# Swapping side chains on a minibinder for a DUF7683 protein

The target is a DUF7683 domain-containing protein from a Pyrinomonadaceae bacterium.

Target sequence: MSNSQITETISATPGVALVERVMTVFDNETERLVTEYPLDSFDLKDFKHQFAVTDDDDPLMYNVYPVAPKDGGFVSKYLNGEVVFDFDKNAYFIECYDAG

Starting minibinder: SVSFKEFRKELAGLNPEYPEKAEPVKEILREVKEEAKAGNLDEQQIREGKHLVKLLLLFIEQQGDEKYSEIEEEAEEALEALEAQ

Folding the sequences together gives this model.
Amino acid sequence: MSNSQITETISATPGVALVERVMTVFDNETERLVTEYPLDSFDLKDFKHQFAVTDDDDPLMYNVYPVAPKDGGFVSKYLNGEVVFDFDKNAYFIECYDAG
Amino acid sequence: SVSFKEFRKELAGLNPEYPEKAEPVKEILREVKEEAKAGNLDEQQIREGKHLVKLLLLFIEQQGDEKYSEIEEEAEEALEALEAQ
Repeated sequence: MSNSQITETISATPGVALVERVMTVFDNETERLVTEYPLDSFDLKDFKHQFAVTDDDDPLMYNVYPVAPKDGGFVSKYLNGEVVFDFDKNAYFIECYDAG
Repeated sequence: SVSFKEFRKELAGLNPEYPEKAEPVKEILREVKEEAKAGNLDEQQIREGKHLVKLLLLFIEQQGDEKYSEIEEEAEEALEALEAQ
């Protein structure tokens, strides 16, 4: 069980769905989805703080959040340096997939 | 024609304090449903549609009330149409 941590066991919190957190990339001219990147080691509390997500509105951050230039450095930490942001060409969003 | 970038922008604009302003999301859900039934969505668009509709349903569920009940019904219909593909 080297990488199988207790976190593989299902969340004990009732009503919390299992989700995968990603950043999606759209080409601004074509408006097509170009690609998606998983957000490694996603931290809900840190992302809610960065994107100003309140518990009253979206406590589990299930909605879609645009990534502005001011957010790029923060998000890069969860992308393993795989993405060079180009906000003139692309739009970026934080989203999640229902994994459950 | 359905723009999944526009769908994301409308989702991002949802504000539970003003649920009546969610009409654009309801319109996009209708468009997604109609395009799915017409066979006008490719395989990636079907995956995107399912993804966004399922997240919307989770978002609505976490609200814990009925303020989005019409949107929820439209989302369930759109999901059914997408899943039939």

All structures here, and the effect of every sequence change, come from computation rather than measurement.

## Helix 4 and the contact face of helix 3

Round 1. Is the binder predicted to attach better after p.Glu76Lys?

Prediction: No, about as before. Binder position 76 lies on helix 4, where neither glutamate nor lysine keeps any lasting contact with the target. That probably explains why reversing the charge matters so little. The starting design remains the baseline, the design each new variant is built from and compared with.

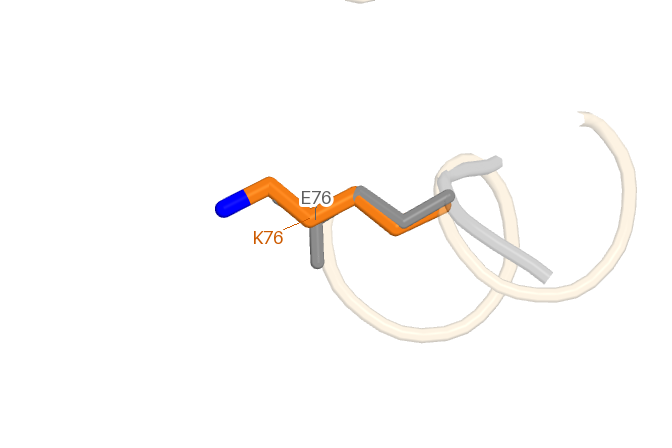
The binder's p.Glu76Lys swap, old side chain gray and new one orange; target residues are blue in close-ups, but none is near enough here. Throughout, dashed lines are the polar contacts of just the one model drawn; the text goes by what most predictions agree on, which may be fewer bonds.

Round 2. Is the p.Glu48Leu/p.Lys54Gln variant expected to be a stronger binder?

Prediction: No, it is a far weaker one. On binder helix 3, Glu48 rests against target Leu33 and Lys54 against target Asp98. With both charges removed, the binder can no longer be placed reliably on the target. Losing a positive charge beside an aspartate could hurt, but either swap may be responsible. Both are dropped.

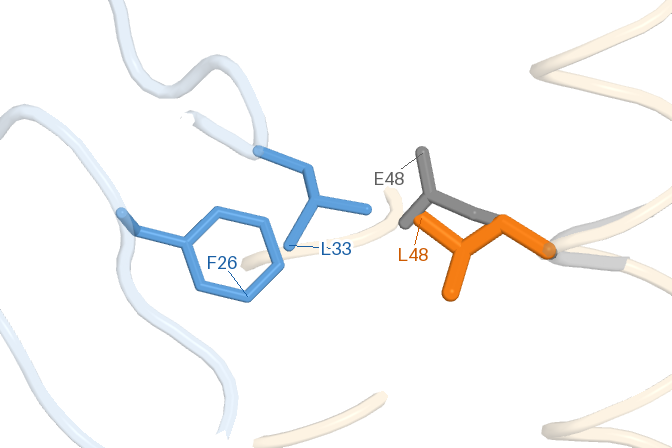
The p.Glu48Leu swap near target Phe26 and Leu33, with the variant laid onto the baseline's pose.

Round 3. Does predicted binding go down after p.Leu58Val/p.Gln62Ile?

Prediction: No, it stays level. On helix 3, binder Leu58 lies against target Tyr62 and Asp98, contacts the shorter valine gives up. Binder Gln62 touches target Asp58, Pro59 and Tyr62, hydrogen bonding to Asp58 and the Leu60 backbone. Isoleucine has no polar tip and only grazes target Asp56 and Asp57.

Binder Phe59 and Gln63 lose contacts too, while binder Lys5 gains a salt bridge to target Glu31 and packing against Phe93. Those gains may offset the losses. The baseline stays.

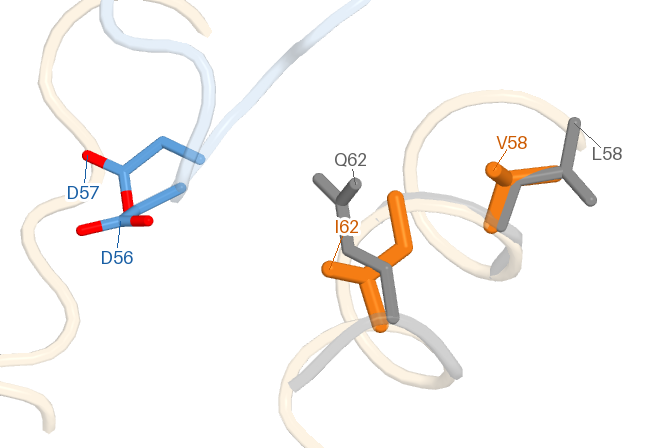
The p.Leu58Val/p.Gln62Ile swaps with target Asp56 and Asp57, the old binder laid onto the new pose.

Round 4. With p.His51Phe in the binder, would the modelled complex be more or less stable?

Prediction: Much less stable. Binder His51, on helix 3, sits against target Tyr97 and hydrogen bonds to target Glu95. Phenylalanine leaves the binding arrangement uncertain, so its contacts are unknown. A larger, wholly nonpolar ring may fit poorly beside that acidic side chain. Histidine stays.

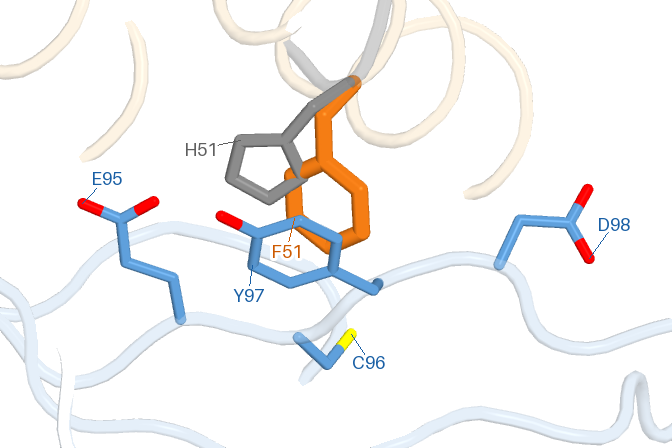
The p.His51Phe swap beside target Glu95, Cys96, Tyr97 and Asp98, overlaid on the baseline's pose.

## Helix 1 and the loop after it, alongside helix 3

Round 5. Is p.Arg8Ile predicted to reduce binding?

Prediction: Yes, sharply. From helix 1, binder Arg8 lies across target Phe26, Val64 and Phe93 and forms a salt bridge with target Glu95. Arginine suits such a mixed patch, with a hydrocarbon stem for packing and a charged tip for the acid. Isoleucine offers neither the reach nor the charge, which may be why no dependable placement emerges. The swap is discarded.

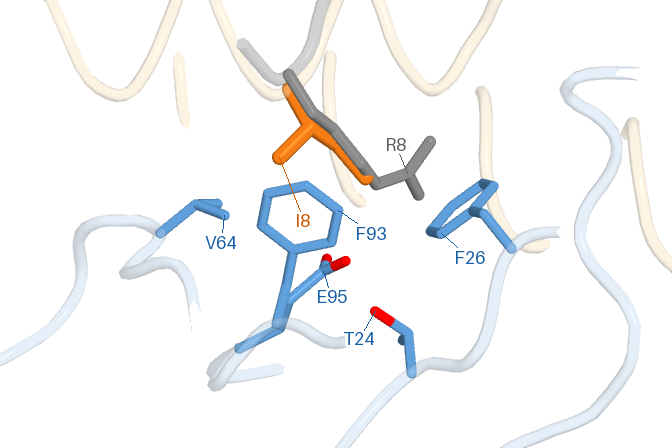
The p.Arg8Ile swap among target Phe26, Val64, Phe93 and Glu95.

Round 6. Is the p.Arg8Tyr variant expected to bind worse than the baseline?

Prediction: Yes, it is worse. Tyrosine could in principle cover the target's Phe26 and Phe93, but it cannot replace the salt bridge to target Glu95. The drop is smaller than with isoleucine, though this complex is also too uncertain to show why. Arginine stays.

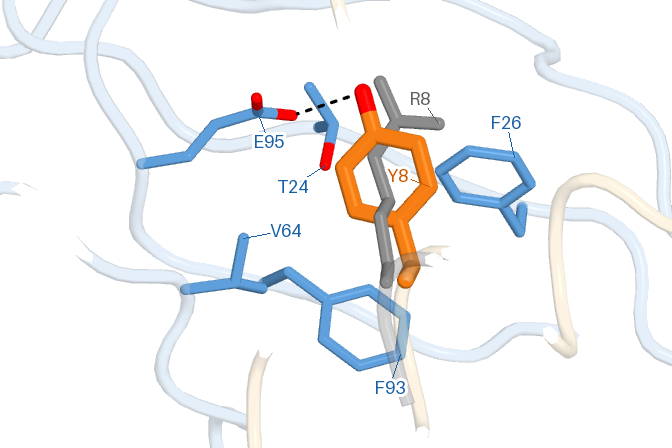
The p.Arg8Tyr swap with target Thr24, Phe26, Val64, Phe93 and Glu95.

Round 7. After p.Leu14Ser/p.Lys54Asn, does the modelled binder attach better?

Prediction: No, it attaches less well. Binder Leu14, in the loop after helix 1, brushes target Asn63, while binder Lys54 meets target Asp98. Both replacements are shorter, polar and uncharged, and the variant has no trustworthy docked position. Lys54 has now been replaced in two unfavorable pairs, but never alone, so its share is unclear. Neither swap is kept.

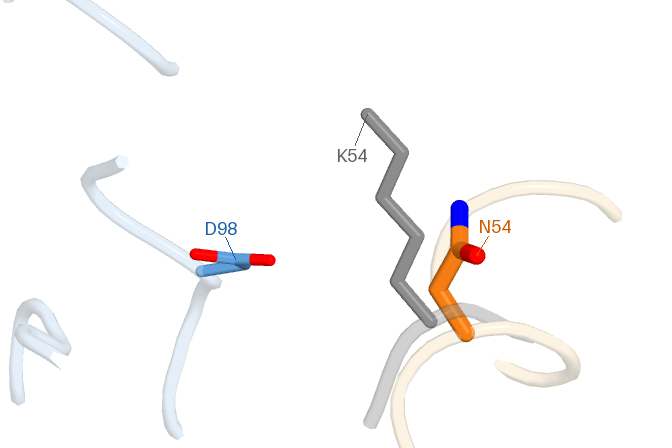
The p.Lys54Asn swap next to target Asp98.

Round 8. Does p.Arg8Asn/p.Gln62Val make a stronger predicted binder?

Prediction: No, a far weaker one, with no clear placement. Asparagine is short and neutral, unlike the arginine that spans the target's hydrophobic patch to Glu95. Valine cannot make glutamine's hydrogen bonds to target Asp58 and Leu60. Earlier rounds make the loss of binder Arg8 the likelier cause, although this pair cannot separate the two. The baseline stands.

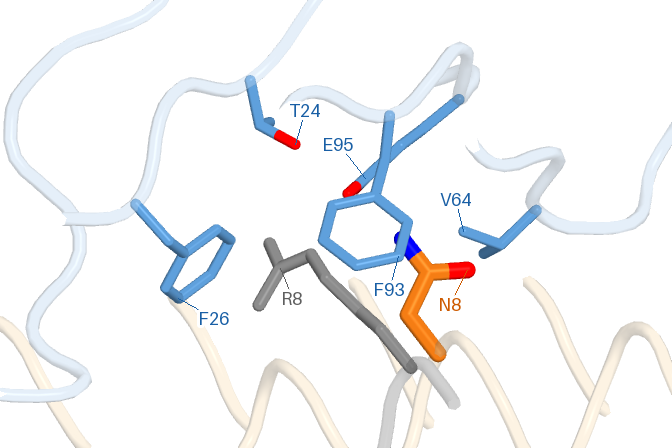
The p.Arg8Asn swap near target Phe26, Val64, Phe93 and Glu95, overlaid on the baseline's pose.

## Where the helices meet the target's strands

Round 9. Does computed binding fall after p.Glu48Arg?

Prediction: Yes, it falls a long way. Binder Glu48 leans on target Leu33, and with arginine there the complex becomes too uncertain to read. That modest contact does not explain so large a loss. The position may prefer a negative charge or a shorter side chain than arginine. Glutamate stays.

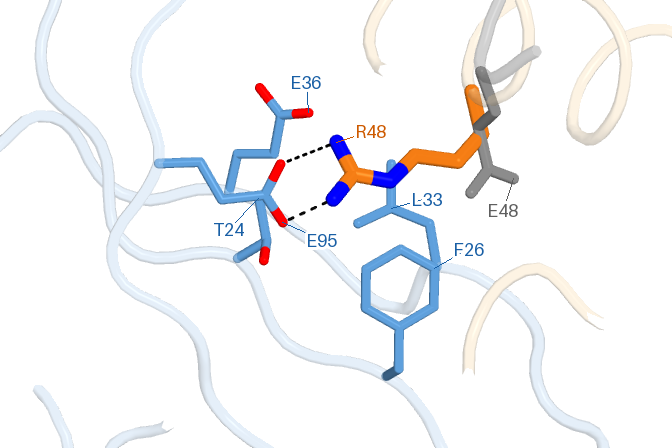
The p.Glu48Arg swap with target Thr24, Phe26, Leu33, Glu36 and Glu95.

Round 10. Would p.Leu55Gln make the predicted complex more or less stable?

Prediction: Much more stable. Binder Leu55, in the middle of helix 3, only skims target Tyr62 and Cys96. Glutamine hydrogen bonds to the backbone of that cysteine. A bulky, branched hydrocarbon may be a poor neighbor for the strand's polar backbone, which a flexible amide can accommodate.

Binder His51 loses its hydrogen bond to target Glu95 in the process, so that bond appears dispensable here. This variant becomes the baseline.

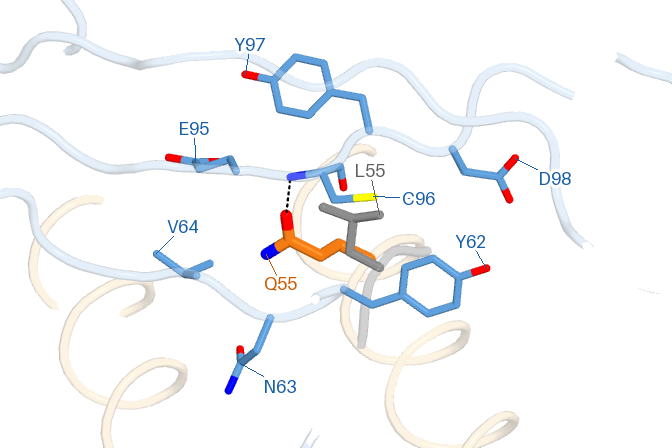
The p.Leu55Gln swap facing target Tyr62, Val64, Glu95 and Cys96.

Round 11. Is p.Lys5Leu/p.Glu72Ala expected to reduce binding?

Prediction: No, it increases it. On helix 1, binder Lys5 lies against target Phe26, Glu31 and Phe93 and hydrogen bonds to target Asn28. Leucine gives up the bond but keeps the packing, and a nonpolar side chain plausibly suits the two aromatic rings better. Binder position 72, on helix 4, has no persistent target contact before or after. Leu5 is thus the likelier contributor, though neither swap is tested alone. Both join the baseline.

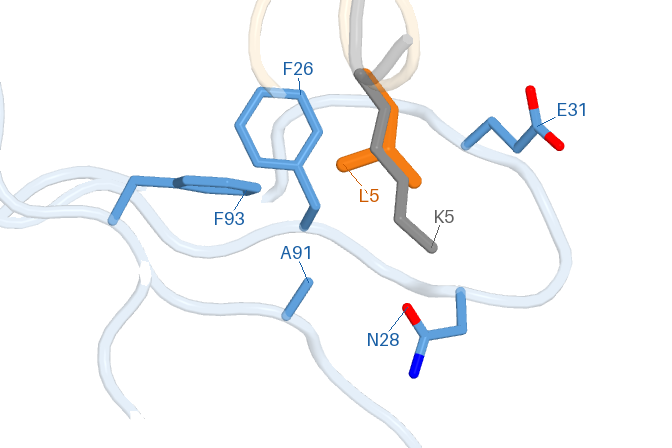
The p.Lys5Leu swap beside target Phe26, Asn28, Glu31 and Phe93.

Round 12. Is the p.Gln55Ala variant a worse predicted binder than the baseline?

Prediction: No, it is better. The binder surrenders its hydrogen bond to the target's Cys96 backbone, and alanine makes only glancing contact with target Tyr62 and Cys96.

The contacts alone do not explain this gain. One reading that fits leucine, glutamine and alanine is that space is tight here, so round 10 may have owed more to removing leucine than to adding a hydrogen bond. Ala55 is carried forward.

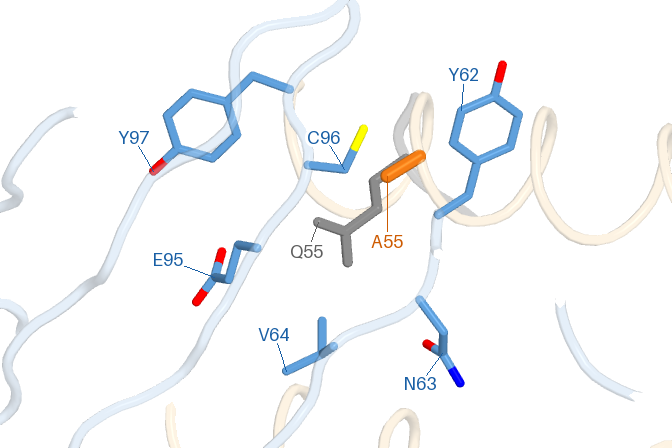
The p.Gln55Ala swap facing target Tyr62, Val64, Glu95 and Cys96.

Round 13. Is the binder expected to attach better after p.Leu52Phe?

Prediction: No, it attaches far less well. Binder Leu52, on helix 3, lightly touches target Val64 and Glu95. Phenylalanine presses more fully on Val64, and binder Phe59 and Gln62 gain packing with target Tyr62 and Leu60, respectively. However, binder Ala12 leaves target Pro66, and binder Leu58 loses a contact with target Ala17. The larger ring may shift the helices out of their best fit. Leucine stays.

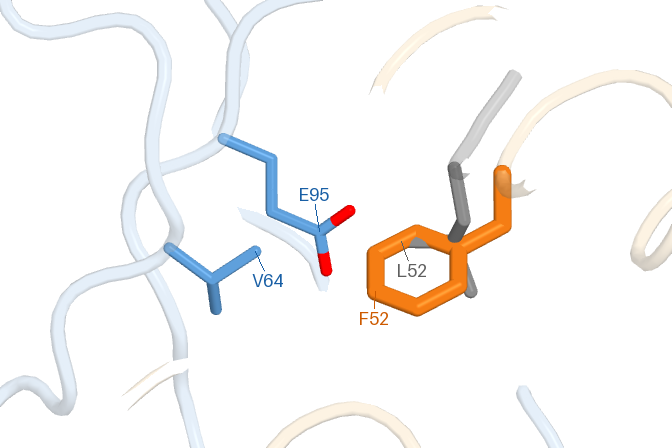
The p.Leu52Phe swap next to target Val64 and Glu95.

## Around the rim of the interface

Round 14. Is the p.Glu61Pro variant predicted to be a stronger binder?

Prediction: No, it binds about as well. Neither residue at this helix 3 position holds a contact with the target. A hydrogen bond that the baseline makes from binder Gln44 to target Arg32 disappears at little apparent cost. Proline usually disrupts helices, so this tolerance should not be generalized. The swap is not adopted.

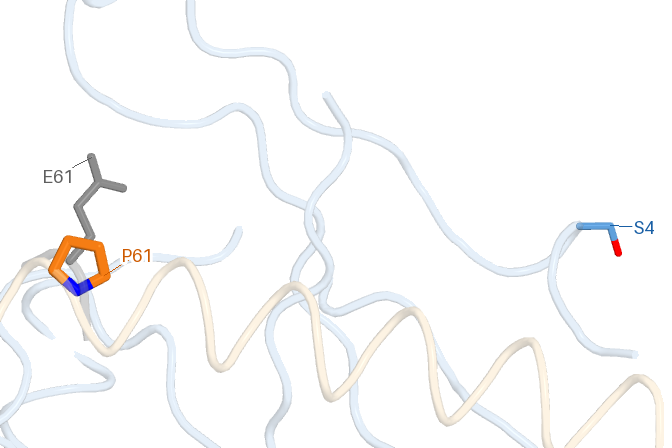
The p.Glu61Pro swap with target Ser4.

Round 15. With p.Ala12Val/p.Ala55Gln, would the computed complex be more or less stable?

Prediction: Less stable. On helix 1, binder Ala12 touches target Pro66, and valine reaches target Val64 and Phe93 as well. Binder Gln55 now rests against target Cys96 without its earlier hydrogen bond, and binder Gln44 loses its bond to target Arg32. Undoing round 12 could account for the decline, so valine's own effect is unresolved. Both alanines stay.

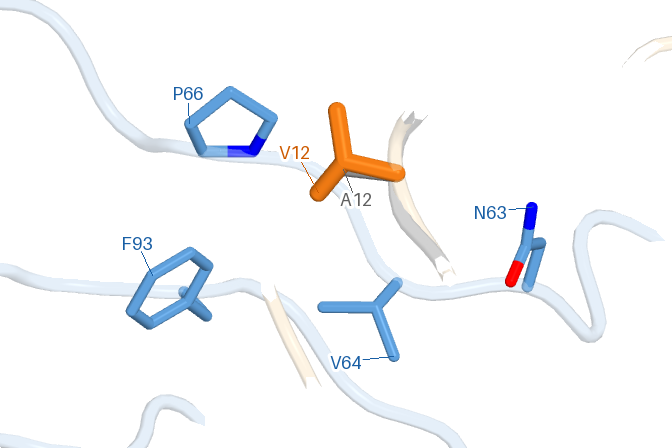
The p.Ala12Val swap among target Asn63, Val64, Pro66 and Phe93.

Round 16. Does predicted binding drop after p.Leu14Asn?

Prediction: Yes, steeply. Binder Leu14 just reaches target Asn63, whereas asparagine grazes target Tyr65, and binder Pro16 comes away from target Asp57. These changes seem small for such a loss. Leucine may help hold the binder's loop in shape, which would also fit the decline when serine sits here in round 7. The swap is rejected.

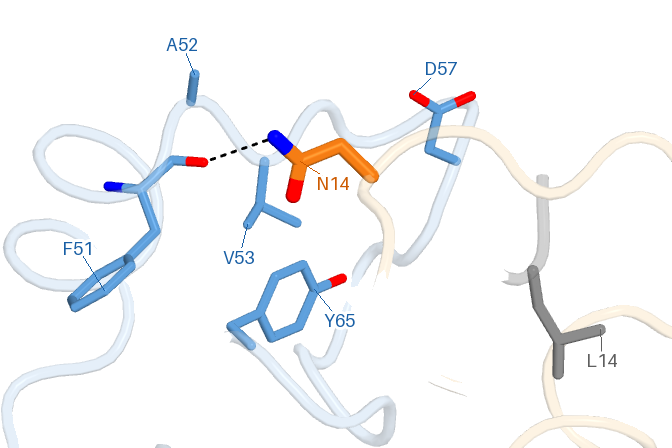
The p.Leu14Asn swap with target Phe51, Asp57 and Tyr65, the old binder laid onto the new pose.

## What this target wants from a binder

The best design is the round 12 baseline, carrying p.Lys5Leu/p.Leu55Ala/p.Glu72Ala. It is predicted to bind far better than the start, and its interface is modelled with confidence.

Final sequence: SVSFLEFRKELAGLNPEYPEKAEPVKEILREVKEEAKAGNLDEQQIREGKHLVKALLLFIEQQGDEKYSEIAEEAEEALEALEAQ

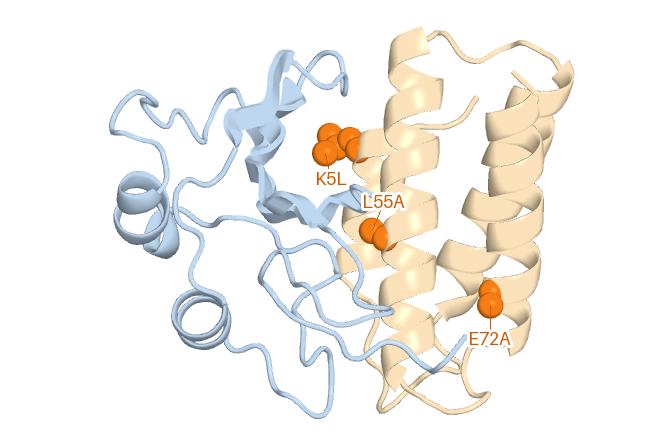
The whole final complex, target pale blue and binder pale orange, with side chains that differ from the start as orange spheres.

On binder helix 1, the predictions favor arginine at position 8, covering target Phe26, Val64 and Phe93 while pairing with Glu95. Leucine at binder position 5 appears to suit the same aromatic patch, though that evidence comes from a paired swap.

On binder helix 3, they favor Glu48 against target Leu33, His51 against target Tyr97, and leucine over phenylalanine at position 52. Position 55 gives the clearest gains: facing target Cys96, small alanine does best, then glutamine, then leucine. Binder Lys54 is reasonable to keep beside target Asp98, while the contacts of binder Leu58 and Gln62 look more negotiable. In the binder's loop, position 14 favors hydrophobic leucine despite its faint target contact.

The predictions argue against neutral replacements for binder Arg8, arginine at 48, phenylalanine at 51 or 52, and small polar residues at 14. They also caution against chasing contacts: here extra packing can accompany weaker predicted binding, and giving up a hydrogen bond can improve it.